The target was the DNA repair protein Rad52 from the Bacteroidota/Chlorobiota group, possibly a single domain of the full protein.

Target sequence: MKATDLHKLQAFFDPEDLEWKPITTSKRTGKSLIAAYVTNRAIQDRLDEVCGPADWRNEFMAGPAGGVLCGIAIYVERADGSAEWVTKWDGAENTDVEAIKGGLSGSMKRAASQWGIGRYLYRMPPQWVAVDERGRFRQPPQLPPAFRPAPSRPAASASARNGHGAEAPYLTASRTASR

The starting design was a 75-residue minibinder: DDDDDDDDDDDDDDDDDLEERVREALREPSRELLKEGGLSKKERRKVYRFIFRRKGISVNRRAFRIAERLYREAR

The two are predicted to dock like this:
């Protein structure tokens, strides 16, 4: 991919590409403090869409203090015609349960943020939400307006486009991402 | 020689640097999160861990002790 297109990795995600996880739950109030994270599937779909499936790869290795390092490599073409693989590394600790799975998932999310994927979510304040006795959200969490993606299509449909059944861009992207 | 001598100097320097980093990490708006809901110490520790991970602070017992002290001082 061209180096001038790397900024496309930083685009906001639709709510369905995010997962909400509790940070803590207050037993006194019945509320959980929650934060949003990009799913690993959404990260892979973004890399496929922007870079192409053959022009990125990841690798994992054991961290020096236990835990997992992930490298995400992207094939980058520069304006002078040169091209090279650029790798950005980050890591995560293993979790208490299913330590390998937790370390792999966390390390990939951190490595993706080194490329700017989902990095904007680090500025999003966590929010308190009501939960039931099983810890389930009483209503779906919502992104603050400043963290919502721009609409995929403006209301330029005042012409016949609304009546013609043209495929929406997100449906095309959805078919690409369904792997 | 007791290894405690080396630990004393390193601990003092690390504590000062760590305390400033924890203090900065717990400024508003993070401090407001800790006031919501009257959290127990165990529940507050989970909030500290989240903040430390986002700010690149090592998650360890000294960092938690500093955070809890600062929380009590702000009440």

The site centred on target strands carrying I23 to S26, K31, L33, A35 to Y37 and W128. Around them lay loop residues such as T29, E93, P125 and P126, and the helical residues R110, L121 and Y122. The binder met this surface with its second and third helices and the loop between them. Each candidate was compared with the baseline, the best design up to that point. The structures and all effects on binding described here came from computational prediction, not from experiments.

## Candidate 1: E36->D

The swap E36->D, in the binder's second helix, left predicted binding about the same. The glutamate had formed a salt bridge with target K31 and rested against target W128. Aspartate, one carbon shorter, lost the bridge and only grazed target R28 and W128, which suggested that this ion pair contributed little.

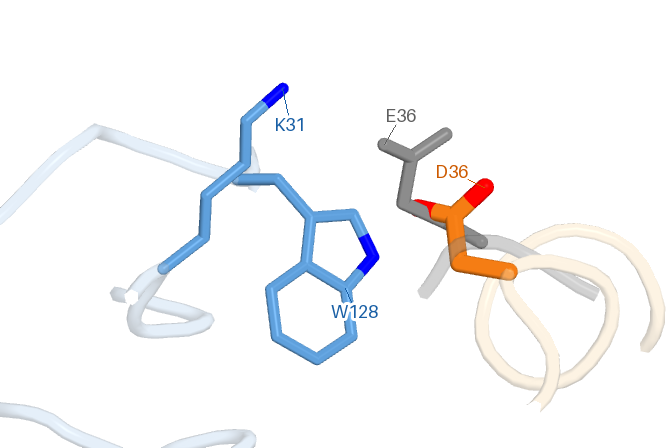
E36->D near target K31 and W128, with the old side chain in gray, the new one in orange and target residues in blue. The close-ups each come from a single predicted structure, whose polar contacts are dashed; only those that persist from model to model count as bonds in the text.

## Candidate 2: L39->P, E43->D, K46->L

Together, L39->P, E43->D and K46->L were predicted to weaken binding severely. In the baseline, loop residue L39 lay against target S26 and W128. In the third helix, E43 hydrogen bonded with target T24 and K27, and K46 leaned on T24. No reliable bound arrangement emerged for the candidate. Proline may have distorted the loop, but no single swap could be blamed.

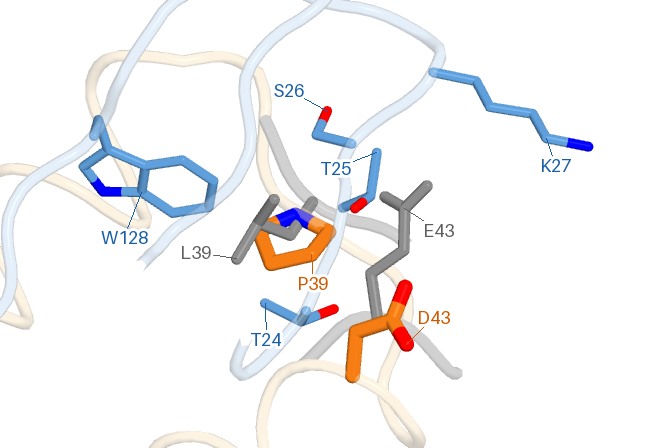
E43->D and L39->P beside target T24 to K27 and W128.

## Candidate 3: L33->T

With L33->T in the second helix, the binder ranked about level with the baseline. Leucine had touched target P126, whereas threonine gave up that contact and made a backbone hydrogen bond to target W128. Elsewhere, binder P29 reached target P126, V47 reached target I23, and R54 bonded to the backbone of target A36. These gains may have merely offset the lost leucine packing.

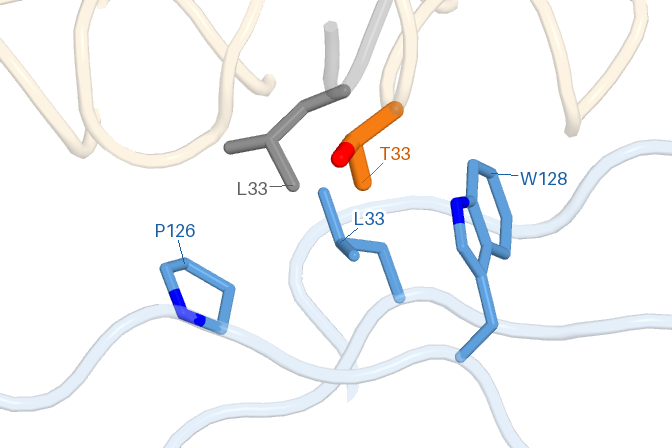
L33->T among target L33, P126 and W128.

## Candidate 4: F50->L

F50->L, in the third helix, was expected to reduce affinity sharply. The phenyl ring had spanned target I23, A35 and P126, and leucine reached only I23. Binder E43 and V47 also lost contacts with target T24, and new contacts from binder P29 and R54 did not compensate. A smaller side chain apparently could not fill this hydrophobic patch.

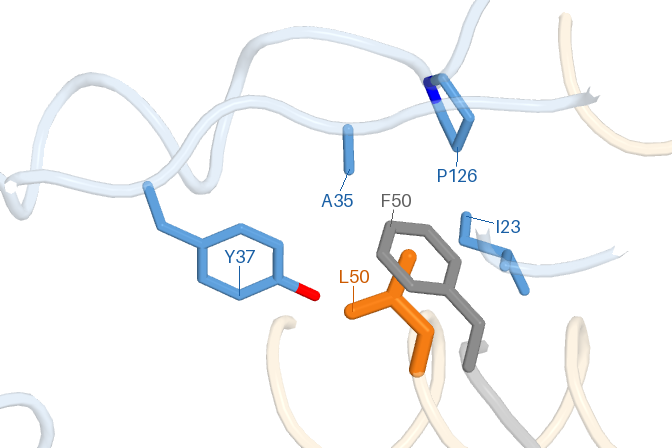
F50->L facing target I23, A35, Y37 and P126.

## Candidate 5: L39->W, V47->A, R54->M

The combination of L39->W, V47->A and R54->M ranked worse. Tryptophan extended the loop's contacts from target S26 and W128 to T24, T25 and K31 as well. In the third helix, however, alanine only brushed target T24 and L33, where valine had packed. Methionine lost the arginine's hydrogen bond to the backbone of target L121 and most of its contact with Y122. The binder also shifted on the site, so the cost could have come from the larger loop residue, the thinner helix contacts or both.

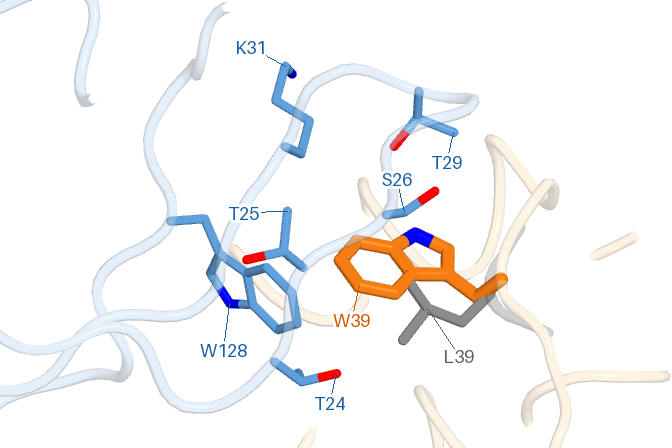
L39->W alongside target T24 to S26, K31 and W128.

## Candidate 6: E36->F

Predicted affinity was essentially unchanged by E36->F. The ring lay against target K31 and W128, the same partners the glutamate had, but without a salt bridge. Since both a short acid and an aromatic ring were tolerated, this position seemed undemanding.

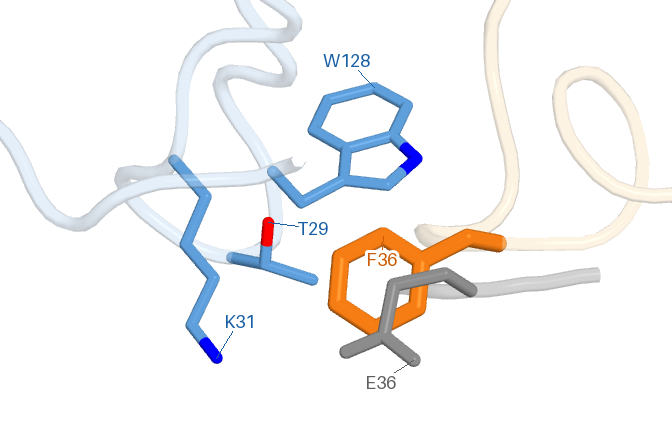
E36->F next to target T29, K31 and W128.

## Candidate 7: L33->I

L33->I was predicted to strengthen binding, and it became the new baseline. Isoleucine kept the leucine's contact with target P126, added one with the target's own L33, and made a backbone hydrogen bond to target W128. Binder P29 gained target P125 and R54 gained the backbone of target A36, while E43 and V47 let go of target T24.

Threonine had made the same bond to W128 with no net benefit. The likelier advantage was therefore that isoleucine combined threonine's branching near the backbone with enough hydrocarbon to cover both target L33 and P126.

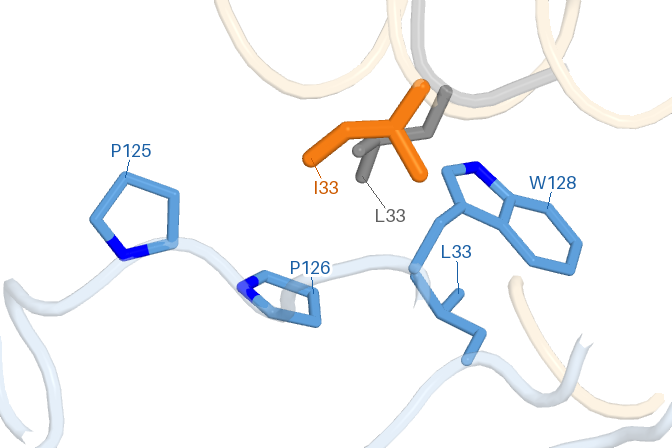
L33->I among target L33, P125, P126 and W128.

## Candidate 8: F50->L

Tried on the I33 baseline, F50->L ranked far worse. Leucine again held only target I23, losing A35 and P126. Binder L39 and E43 lost contacts with target S26 and K27, although E36 paired with target K31 and R54 bonded to the backbone of target M124. The same large penalty in two backgrounds pointed to the ring as an anchor.

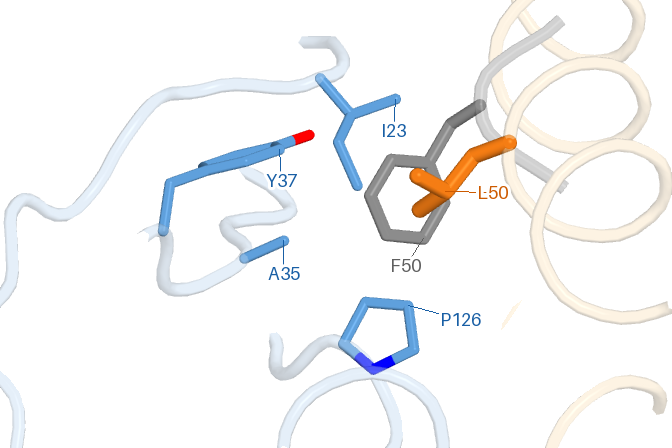
F50->L opposite target I23, A35, Y37 and P126.

## Candidate 9: G38->W, V47->H, R53->K

A candidate carrying G38->W, V47->H and R53->K was predicted to impair binding greatly. Loop residue G38 had only skimmed target S26 and R28. In the third helix, V47 had packed against target L33, while R53 had a salt bridge to target E93 and a backbone hydrogen bond to R110. The model could not place the new binder with confidence. A polar histidine against a leucine was a plausible problem, but so was a bulky residue in place of the loop glycine.

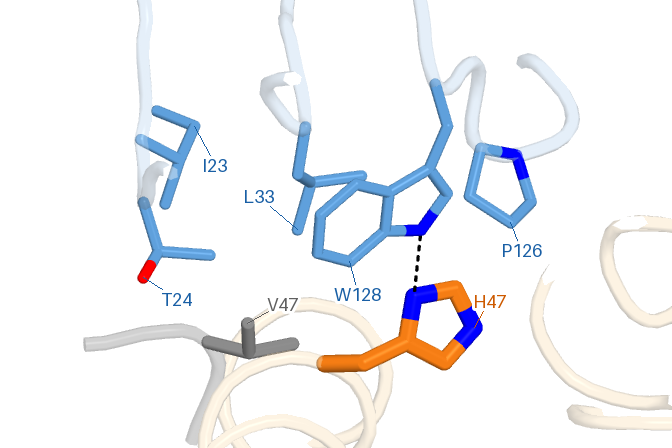
V47->H near target I23, T24, L33, P126 and W128.

## Candidate 10: P29->V, I33->T, R54->Q

Expected affinity fell steeply with P29->V, I33->T and R54->Q. In the second helix, valine touched target P126 where proline had touched P125. Threonine kept target L33 and the bond to W128 but lost P126. Glutamine stayed against target Y122 without the arginine's hydrogen bonds to the backbone of target A36 and L121. Reversing the isoleucine gain probably contributed, though the three effects could not be separated.

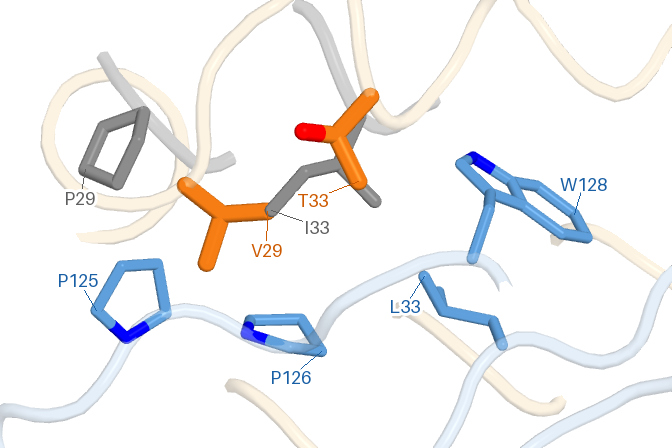
I33->T and P29->V beside target L33, P125, P126 and W128.

## Candidate 11: E43->N, R54->Q, G56->R

E43->N, R54->Q and G56->R together made no real difference to the ranking. Asparagine lost the hydrogen bond to the backbone of target K27, and glutamine again kept only target Y122. The arginine at loop position 56, where glycine had no steady partner, formed a salt bridge with target D90 but sat near the like charge of target R110. Binder I33, E36 and L39 also gained contacts. Either R54's hydrogen bonds were dispensable or these gains made up for them.

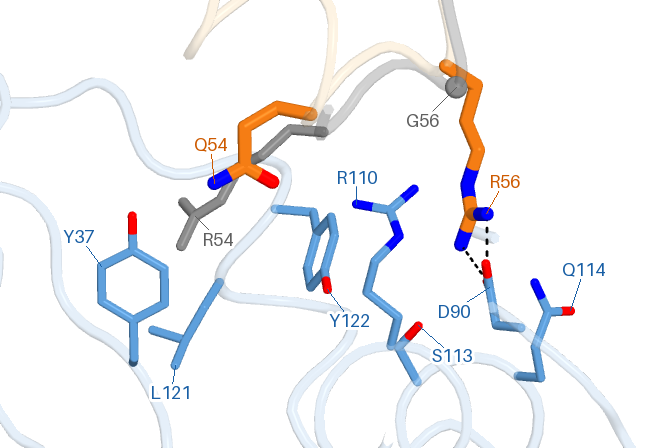
R54->Q and G56->R with target Y37, D90, R110, L121 and Y122.

## Candidate 12: V59->P

V59->P, in the loop after the third helix, neither improved nor impaired predicted binding. Valine had been at the fringe of target E93, and proline made no lasting contact, so there was probably little to lose.

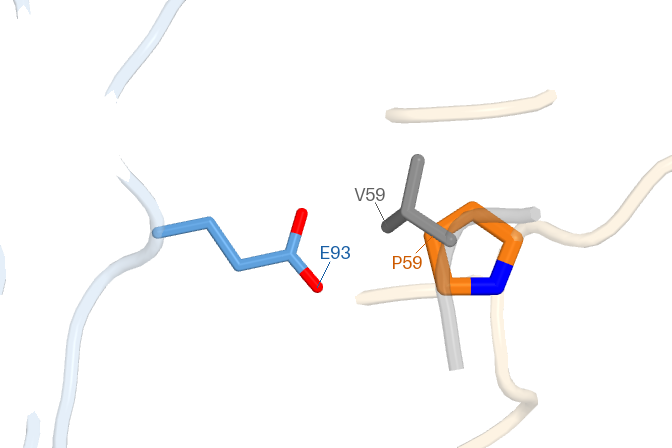
V59->P near target E93.

## Candidate 13: D14->S, K35->R, S58->R

The binder ranked much as before with D14->S, K35->R and S58->R. None of these positions, two in loops and K35 in the second helix, engaged the target steadily before or after. Binder L39 picked up target T24 without evident benefit.

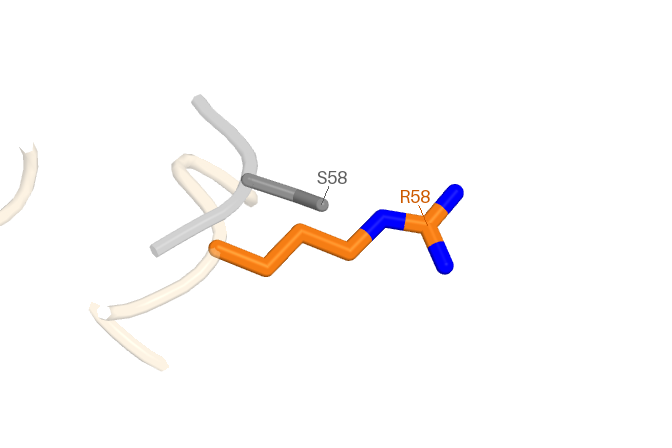
S58->R, with no target residue close enough to be drawn.

## Candidate 14: G38->E, E43->D, R75->Q

G38->E, E43->D and R75->Q were expected to enhance affinity, and all three were carried into the baseline. Glutamate gave the loop a contact with target T29 that glycine had lacked. Aspartate lost the bond to the backbone of target K27 and only grazed T24 and T25, while position 75, at the C-terminus, stayed clear of the target. Binder E36 regained its bridge to target K31 and L39 added target T24, but R53 lost its bond to target R110.

A better-seated loop was one possible explanation, although no swap was tested alone. The result also suggested that E43->D by itself had not caused the large drop in candidate 2.

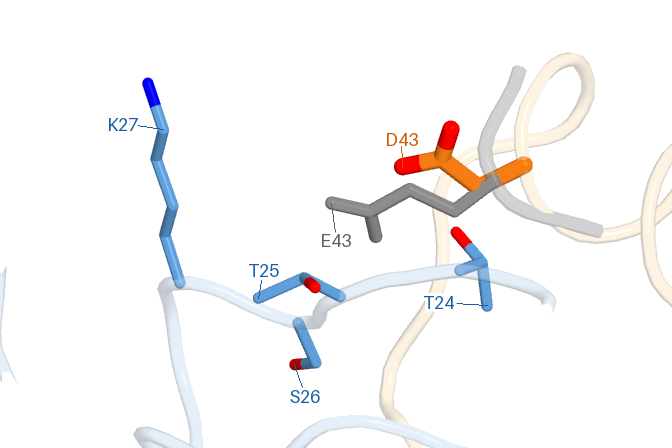
E43->D beside target T24 to K27.

## Candidate 15: L39->S, D43->H, R54->F

The set L39->S, D43->H and R54->F ranked far below the baseline, and no dependable complex was predicted. Serine removed most of the side chain that had covered target T24, S26 and W128. Histidine replaced a residue in only marginal contact, and phenylalanine could not reproduce R54's hydrogen bonds to target A36 and L121. The changes at 39 and 54 seemed the likelier causes, but neither was isolated.

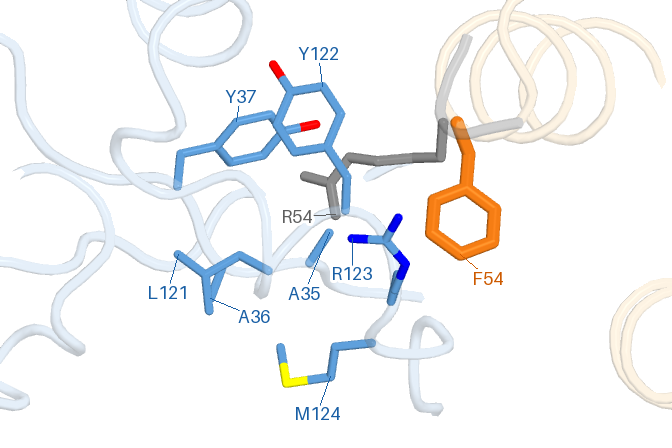
R54->F near target A35 to Y37 and L121 to M124.

## The final design and what the target wants

The best design was candidate 14, which carried L33->I, G38->E, E43->D and R75->Q. It ranked far better than the start, and its interface was predicted with confidence.

Final sequence: DDDDDDDDDDDDDDDDDLEERVREALREPSREILKEGELSKKDRRKVYRFIFRRKGISVNRRAFRIAERLYREAQ

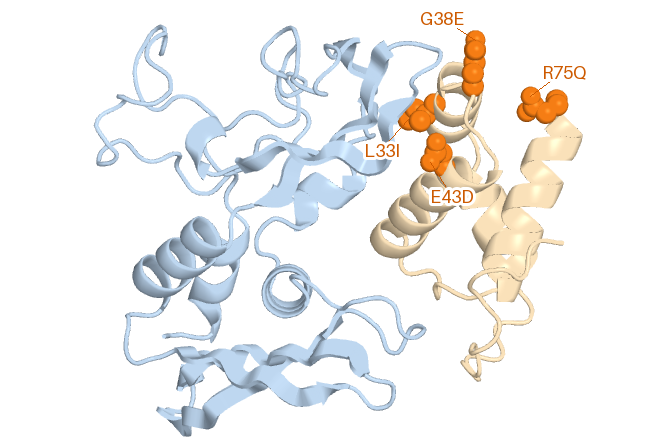
The final complex, with the target in pale blue, the binder in pale orange and side chains that differ from the start as orange spheres.

The predictions favored a well-filled hydrophobic centre. The clearest preferences were phenylalanine at binder position 50, spanning target I23, A35 and P126, and isoleucine at 33, against target L33, P126 and W128. Binder L39 and V47 flanked these, and every candidate that changed either ranked worse, though always with other swaps present. Moderate-sized hydrophobic side chains looked safest at both.

At the rim, the favored design placed E38 on target T29, R53 beside target E93, and R54 against the backbone of target A36 and L121, although none was shown to be essential. Binder positions 36, 43, 58 and 59 tolerated change. The predictions argued most clearly against shrinking F50, and more tentatively against proline or a small polar residue at 39 and alanine or histidine at 47.